Fifteen Candidates for a Helical Minibinder on a Mussel Esterase-Domain Protein

The target is an SGNH hydrolase-type esterase domain-containing protein from Mytilus, and the binder is a minibinder of 85 residues.

Target sequence: MEKSLYGKNLHVTLLGHSLIRRLNRFMNSCDGFDNLRLLKSNFLINCRAQGGLTVARLAQQKQLCTFRYHPHIIVLQIGGNDAASRRTNASQIAQDIFAFPMYILYDLSVNHVIIEQLLYRSESVTYGGYNDKVIQIKTPLPEKIKEHDENAISFLAQP

Starting binder sequence: SKEIRYQIKKLMSIILIDLIALRNASGDEETVNRIRDLVFSAGKDKDKLNLAISLLKQFLSSKNKKVVDLAEKIIELTEQRIKLI

The two are predicted to dock like this:
């Protein structure tokens, strides 16, 4: 529910692949987890997901970035399916991931972008070395954010 | 000025995204990555941007219309960036 002029709820879109799809199903089907248990007067959480999404597919599929209600914040989860291919280069994936926060901020005019860290996967269902590749992708991202002096791009930090 | 810096960042963001699409459509990872590196590192260096344009022109002879269309778009955006420097 949108408040009056004093209601400053933030529209947050979680944009990504299968994890975001599963989170969306969980929020919609489990009592007490609607809107990630956040007050809708403060935040409205929406999910936009496509299974198998890669940086190449996201670059080609503008409908994933066409929103009925324009988000103030996008949480971007991408790169895991790119890393799942043995043929892709970790440095290239990291650079490609960073292009999207720039696009979201400057072309889509979204106020803030949060880059979600890539998750590890079982190497029995991916391949040996997959998680080392994830580390290689994740490591340069905070420095790229710092280098661009962008207060509107955040990296979801780990303790 | 702040408006010019904003327009440069907007052009950069679109160029980088379209280069990802060009790499996928053309399959030429090496050439596209070279162009990306030039565009990303150029700053105010018009020579790097002109070199990127010359490399992009190699795609204009492709028989794949999507490759040609992307290359033409990226060239135009890069020329717009040069004018703001």
């Amino acid at each position: 529910m949108e408040k009056s002029l004093y209601g400053k709820n933030l529209h947050v879109t979680l944009l990504g692949h299968s994890l975001i799809r599963r989170l969306n199903r969980f929020m919609n089907s489990c009592d007490g987890f609607d809107n990630l248990r956040l007050l809708k007067s403060n935040f409205l959480i929406n999910c936009r997901a496509q299974g198998g999404l890669t940086v190449a597919r996201l670059a080609q599929q503008k409908q994933l970035c066409t929103f009925r209600y324009h988000p103030h914040i996008i949480v971007l989860q991408i790169g895991g399916n790119d890393a799942a291919s043995r043929r892709t280069n970790a440095s290239q994936i990291a650079q490609d991931i960073f292009a999207f926060p720039m696009y979201i901020l400057y072309d889509l005019s979204v106020n803030h972008v949060i880059i979600e860290q890539l998750l590890y996967r079982s190497e029995s269902v991916t391949y040996g070395g997959y998680n080392d590749k994830v580390i290689q992708i994740k490591t340069p991202l905070p420095e790229k954010i710092k280098e661009h002096d962008e207060n509107a791009i955040s990296f979801l930090a780990q303790p | 000025s702040k408006e010019i810096r904003y327009q440069i960042k907007k052009l950069m963001s679109i160029i980088l995204i379209d280069l990802i699409a060009l790499r996928n459509a053309s399959g030429d990872e090496e050439t596209v990555n070279r162009i990306r590196d030039l565009v990303f590192s150029a700053g105010k260096d018009k020579d790097k941007l002109n070199l990127a344009i010359s490399l992009l022109k190699q795609f204009l002879s492709s028989k794949n219309k999507k490759v040609v269309d992307l290359a033409e778009k990226i060239i135009e955006l890069t020329e717009q960036r040069i004018k703001l420097i």

Every structure and every verdict on binding below comes from computed prediction; none has been measured.

The first candidate carries one change to the starting design, which serves as the parent sequence: p.Asn24Glu. Asn24 sits in the binder's helix 1, where its side chain rests against the target's Ala56. The swap exchanges a neutral polar group for a longer, negatively charged one. The calculation sees essentially no difference in predicted binding, so the parent sequence stays as it was. In the model, Glu24 keeps the contact with Ala56 and also reaches the target's Gln60. Gln60 is polar but uncharged, so it probably offers little to reward a negative charge in particular.

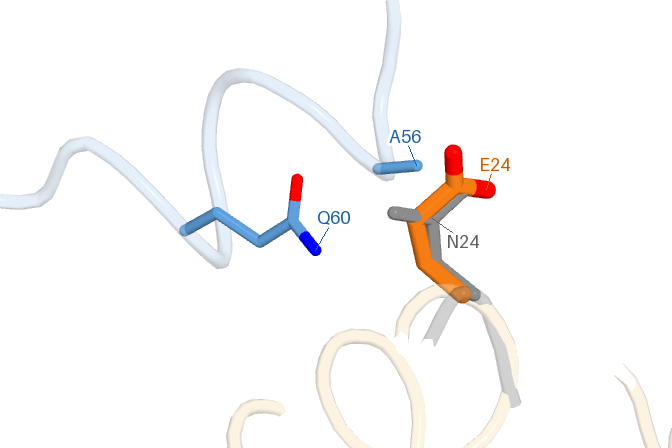
Close-up of p.Asn24Glu, with the old side chain in gray, the new one in orange and the target's Ala56 and Gln60 in blue. These views use one predicted model apiece and draw its polar contacts as dashes; the discussion ignores those that don't recur across predictions.

The next candidate combines two changes in helix 1, p.Ser13Gly and p.Asn24Lys. In the parent sequence, Ser13 lies against the target's Met102 and Tyr103, while Asn24 is still the residue touching Ala56. This pair is a better predicted binder and becomes the new parent sequence. Gly13, having no side chain, makes only slight contact with Met102 and Tyr103, and Lys24 still touches Ala56. Nearby, the binder's Lys9 now meets Met102, Lys10 meets Asp107 and Ile20 meets Ala56. One plausible reason is that removing the serine side chain lets the helix settle closer, but the two changes came together and neither can be credited alone.

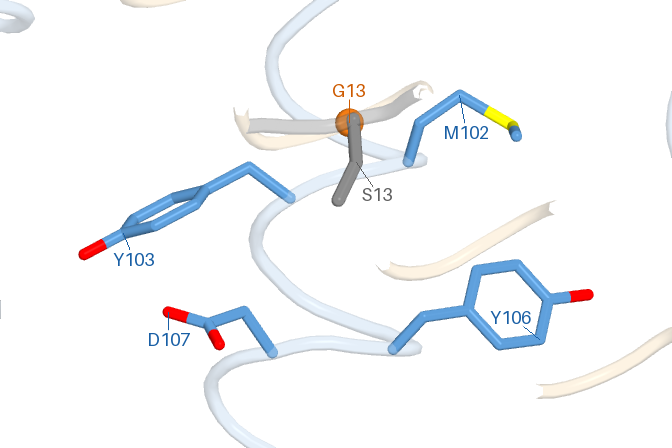
Close-up of p.Ser13Gly beside the target's Met102, Tyr103, Tyr106 and Asp107.

Now a single change, p.Lys9His, also in helix 1. Lys9 lies along the target's Met102 and Tyr106, with its long, flexible, positively charged side chain. The candidate is disfavored by the calculation, and Lys9 is retained. His9 touches the same two target residues, so the listed contacts do not explain the result. The replacement is shorter and usually uncharged, and losing lysine's reach or its charge may be what costs it.

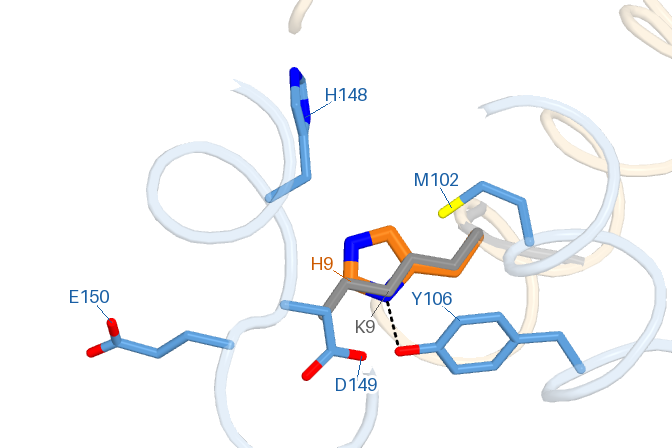
Close-up of p.Lys9His near the target's Met102, Tyr106, His148, Asp149 and Glu150.

Two changes come together again in the following candidate: p.Gly13Ser, which restores the starting residue, and p.Leu16Gln. Gly13 makes only marginal contact with the target's Met102 and Tyr103, whereas Leu16 sets a greasy side chain against Ala99. The modelled interface deteriorates, and the parent sequence is kept. Ser13 now touches Met102, and Gln16 still touches Ala99. Elsewhere, Tyr6 loses its hydrogen bond to the backbone of Tyr106, Lys9 its contact with Met102 and Lys10 its contact with Asp107; Ala21 gains one with Ala59. A polar glutamine is probably a poorer partner than leucine for the nonpolar Ala99, though the serine may share the blame.

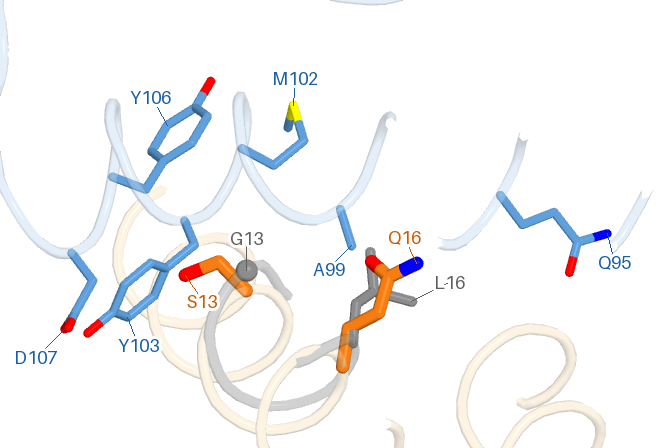
Close-up of p.Gly13Ser and p.Leu16Gln, with the target's Gln95, Ala99, Met102, Tyr103, Tyr106 and Asp107.

The change p.Ile17Val is among the smallest available, trimming one carbon from a side chain that stays nonpolar and branched. Ile17, in the middle of helix 1, lies among the target's Ala59, Ala99, Phe100 and Tyr103. With valine there, the candidate is favored by the calculation, and it becomes the parent sequence. Val17 touches the same four residues, so the contact list itself does not account for the gain. A slightly smaller side chain may simply fit this enclosed, mostly nonpolar spot with less crowding.

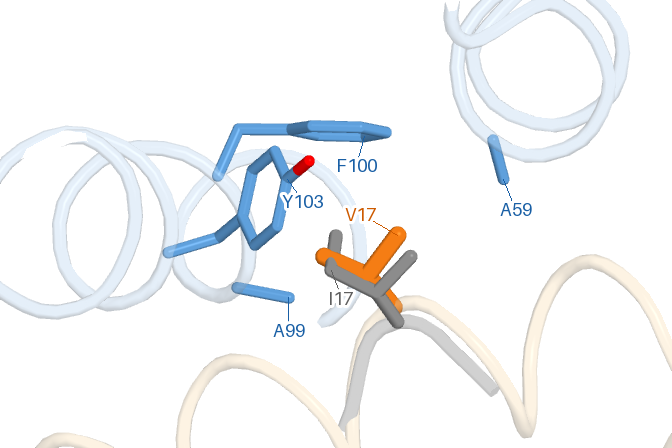
Close-up of p.Ile17Val among the target's Ala59, Ala99, Phe100 and Tyr103.

In the next candidate, p.Met12Phe alters helix 1 and p.Phe40Met alters helix 2. Met12 only grazes the target's Met102, and Phe40 has no steady contact with the target at all. The modelled interface improves, and this pair is carried forward as the parent sequence. Phe12 now lies against Phe98, Met102 and His148, and Met40 reaches Phe98. The likely reason is a larger nonpolar contact around Phe98 and Met102, with an aromatic ring suited to such neighbors. How much each change contributes is unknown.

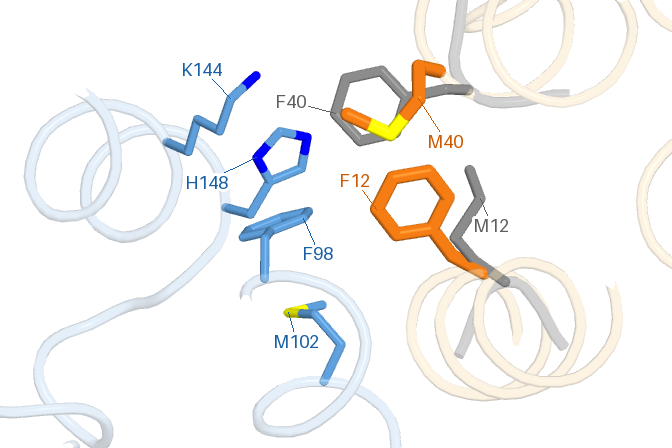
Close-up of p.Met12Phe and p.Phe40Met near the target's Phe98, Met102, Lys144 and His148.

Charge is at issue in p.Asp18Ser. Asp18, in helix 1, forms a salt bridge with the target's Lys62, and serine is smaller and neutral. This candidate is a poorer predicted binder, so Asp18 stays. Ser18 has no steady contact with the target. The loss of the attraction between opposite charges is a straightforward explanation, and since this is the only change, the result belongs to position 18.

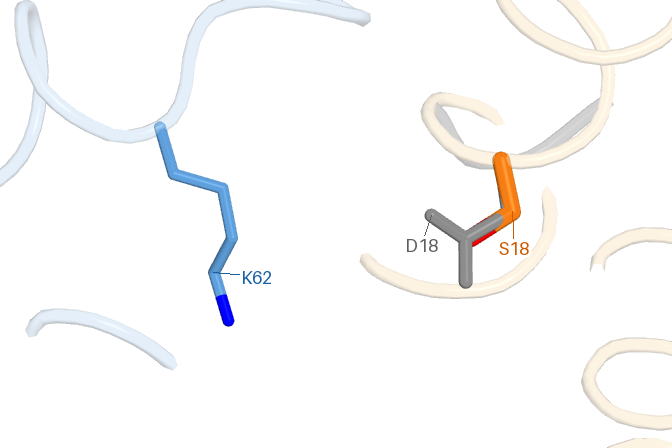
Close-up of p.Asp18Ser beside the target's Lys62.

Two positions away from the target come next: p.Ile4Thr in helix 1 and p.Arg34Lys in helix 2. Neither Ile4 nor Arg34 holds any steady contact with the target. Predicted binding is practically unchanged, and the parent sequence remains in place. Thr4 and Lys34 do not touch the target either, which probably explains why so little happens.

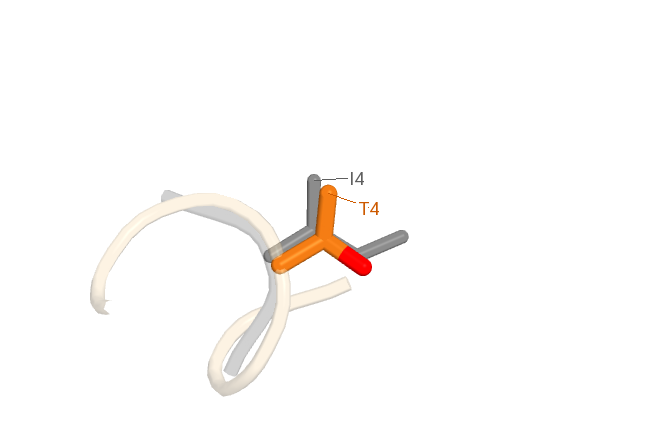
Close-up of p.Ile4Thr, where no target residue is close enough to be drawn.

The candidate after that pairs p.Arg36Gln in helix 2 with p.Leu56Ala in helix 3. Arg36 hydrogen-bonds to the target's Gln95 and lies against it; Leu56 does not touch the target. Together they make a far poorer predicted binder, and the parent sequence is unchanged. Gln36 hydrogen-bonds to Gln92 instead, while Phe12 loses Phe98, Val17 loses Ala99 and Ile20 loses Phe100. The shorter glutamine may hold this edge less well, but shrinking Leu56 could also disturb the binder's own packing, and the pair cannot separate these possibilities.

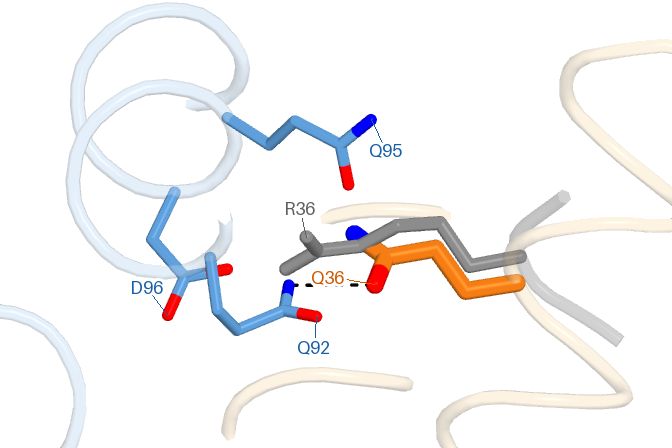
Close-up of p.Arg36Gln with the target's Gln92, Gln95 and Asp96.

Both changes in the next candidate, p.Tyr6Glu and p.Lys9Leu, fall near the start of helix 1. Tyr6 hydrogen-bonds to the backbone of the target's Tyr106 and lies against that residue. Lys9 touches Met102 and Tyr106 and hydrogen-bonds to Tyr106. The pair is strongly disfavored by the calculation, and both original residues stay. The model no longer places the binder reliably, so there are no new contacts to interpret. Glutamate lacks tyrosine's aromatic ring and leucine cannot hydrogen-bond through its side chain, so both probably weaken the hold on Tyr106, in unknown proportion.

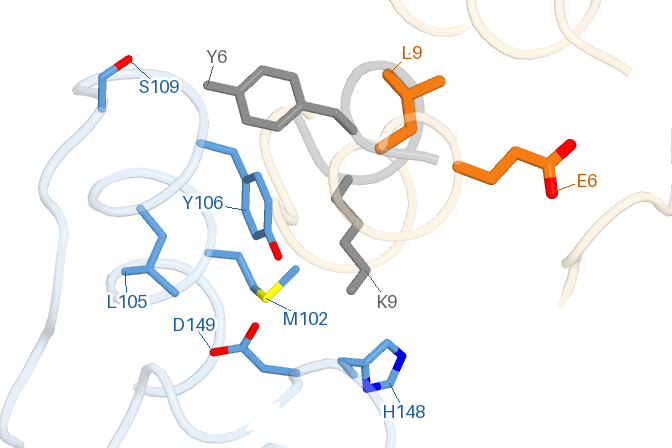
Close-up of p.Tyr6Glu and p.Lys9Leu, laid onto the earlier design's pose, near the target's Met102, Leu105, Tyr106, Ser109, His148 and Asp149.

Position 9 changes again in p.Lys9Ile, this time with p.Ile20Ala. Lys9 has the contacts just described, and Ile20, farther along helix 1, fits against the target's Val55, Ala59, Asp96 and Phe100. Predicted binding drops sharply, leaving the parent sequence as before. Here too the binder's placement is too uncertain to read contacts from. Isoleucine removes lysine's charge and alanine removes most of the nonpolar bulk at position 20; either loss, or both, may be responsible.

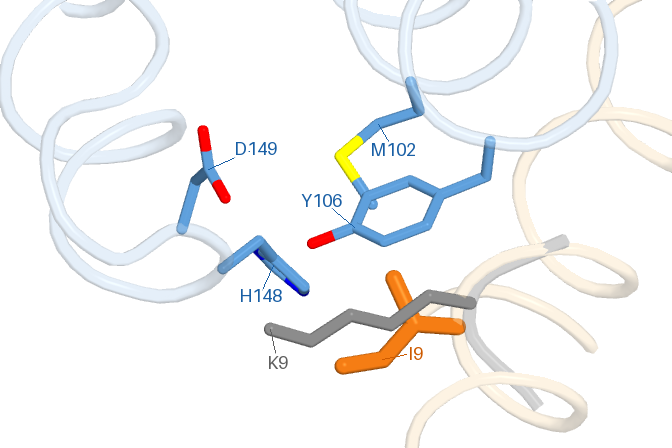
Close-up of p.Lys9Ile, laid onto the earlier design's pose, with the target's Met102, Tyr106, His148 and Asp149.

With p.Ile20Leu, position 20 is tested alone. Leucine has the same number of carbons as isoleucine and is just as nonpolar, but it branches at a different point. The old residue touches Val55, Ala59, Asp96 and Phe100. The outcome is a much poorer predicted binder, and Ile20 is kept. Leu20 still meets Ala59, Asp96 and Phe100 but no longer Val55. Shape, rather than greasiness, therefore seems to matter here, although one lost contact may not explain so large a drop.

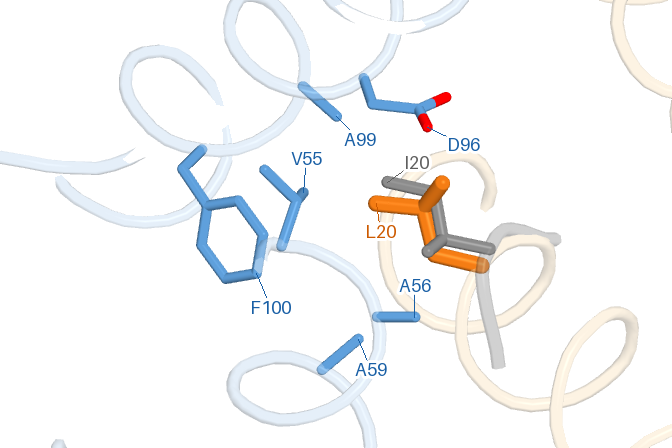
Close-up of p.Ile20Leu with the target's Val55, Ala56, Ala59, Asp96, Ala99 and Phe100.

Another pair at the same two positions is p.Lys9Pro with p.Ile20Glu. Lys9 still engages Met102 and Tyr106, and Ile20 still fills its place among Val55, Ala59, Asp96 and Phe100. The calculation rates this candidate far below the parent sequence, which is retained. No dependable placement emerges, so the new contacts cannot be described. Proline tends to disrupt helices and glutamate puts a negative charge near nonpolar residues and Asp96; both are plausible causes, and they are not separated.

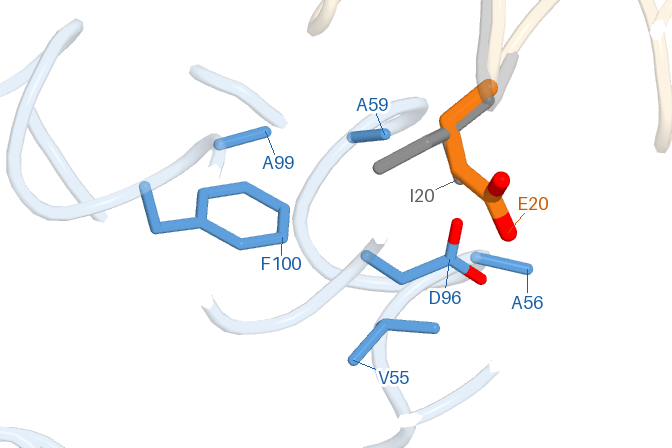
Close-up of p.Ile20Glu, laid onto the earlier design's pose, with the target's Val55, Ala56, Ala59, Asp96, Ala99 and Phe100.

The change p.Arg34Lys returns, now by itself. Arg34 in helix 2 has no steady contact with the target, and the swap keeps its positive charge. The candidate ranks level with the parent sequence, which is not replaced. Lys34 makes no target contact either, consistent with a position that has little direct part in the predicted interface.

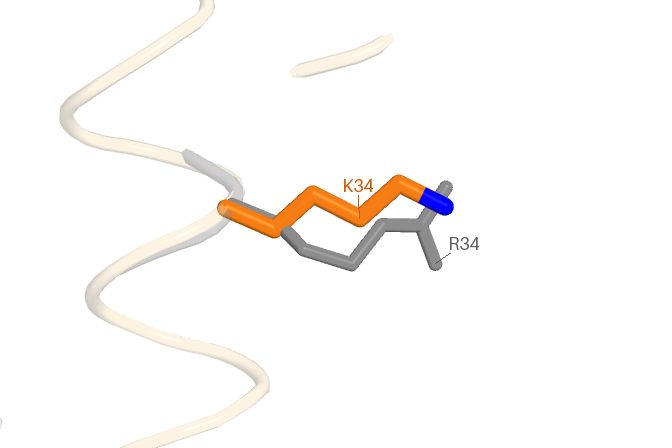
Close-up of p.Arg34Lys, where no target residue is close enough to be drawn.

Next, p.Asp18Phe is joined by p.Lys24Thr, both in helix 1. Asp18 forms the salt bridge with the target's Lys62, and Lys24 lies against Ala56 and Gln60. The predicted interface suffers badly, and the parent sequence stands. The binder can no longer be placed with confidence. Phenylalanine cannot supply the negative charge that pairs with Lys62, which agrees with the serine result, but the threonine may contribute too.

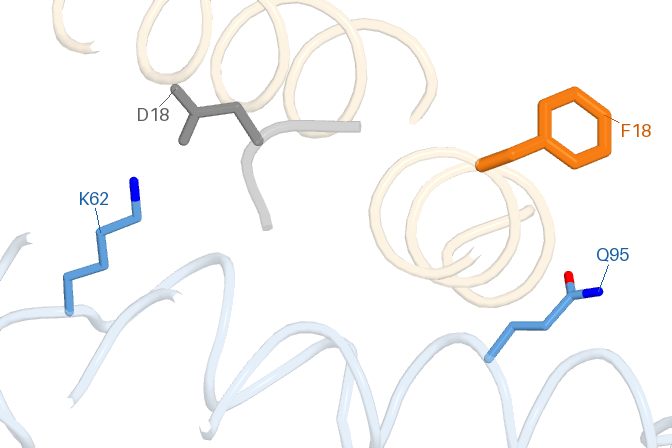
Close-up of p.Asp18Phe, laid onto the earlier design's pose, near the target's Lys62 and Gln95.

That was the last candidate. The overall best is the parent sequence set by p.Met12Phe and p.Phe40Met, which also carries p.Ser13Gly, p.Ile17Val and p.Asn24Lys. It is predicted to bind far better than the starting design.

Final binder sequence: SKEIRYQIKKLFGIILVDLIALRKASGDEETVNRIRDLVMSAGKDKDKLNLAISLLKQFLSSKNKKVVDLAEKIIELTEQRIKLI

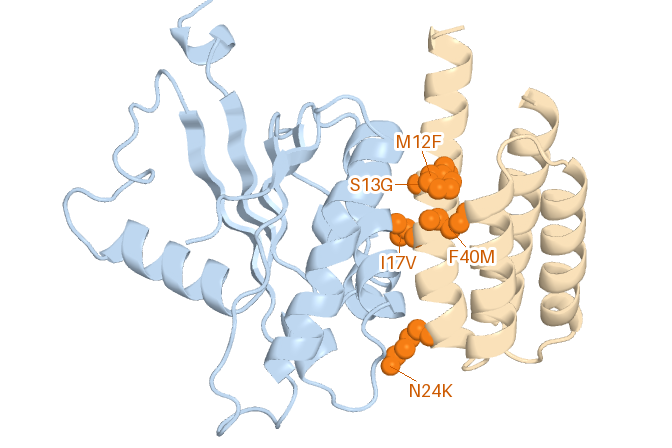
The whole final complex, with the target in pale blue, the binder in pale orange and the side chains that differ from the start as orange spheres.

Taken together, the predictions favor a binder that lays helix 1 along this target, with helix 2 supporting one edge. At the center, position 20 wants isoleucine: leucine alone is much poorer, and alanine and glutamate fail in pairs. Position 17 wants a compact nonpolar side chain, with valine preferred to isoleucine. Leucine at 16 suits Ala99, although glutamine was tried only alongside another change.

Toward Tyr106, position 9 favors lysine. Histidine alone is poorer, and leucine, isoleucine and proline all appear in much poorer pairs. Tyrosine at 6 looks valuable for its ring and hydrogen bond, but was never tested alone. Position 18 needs a negative charge to meet Lys62. Phenylalanine at 12 and methionine at 40 are favored as a pair near Phe98, and glycine at 13 with lysine at 24 is likewise supported only in combination.

Arginine at 36 is best kept for Gln95, with the doubt that Leu56 changed alongside it. Position 34 tolerates lysine or arginine. What to avoid is polar or charged groups among the nonpolar residues around Ala59 and Phe100, loss of the charge facing Lys62, and proline within helix 1. One untested concern remains: the binder's Lys73 sits close to Lys62, and two positive charges there are expected to repel.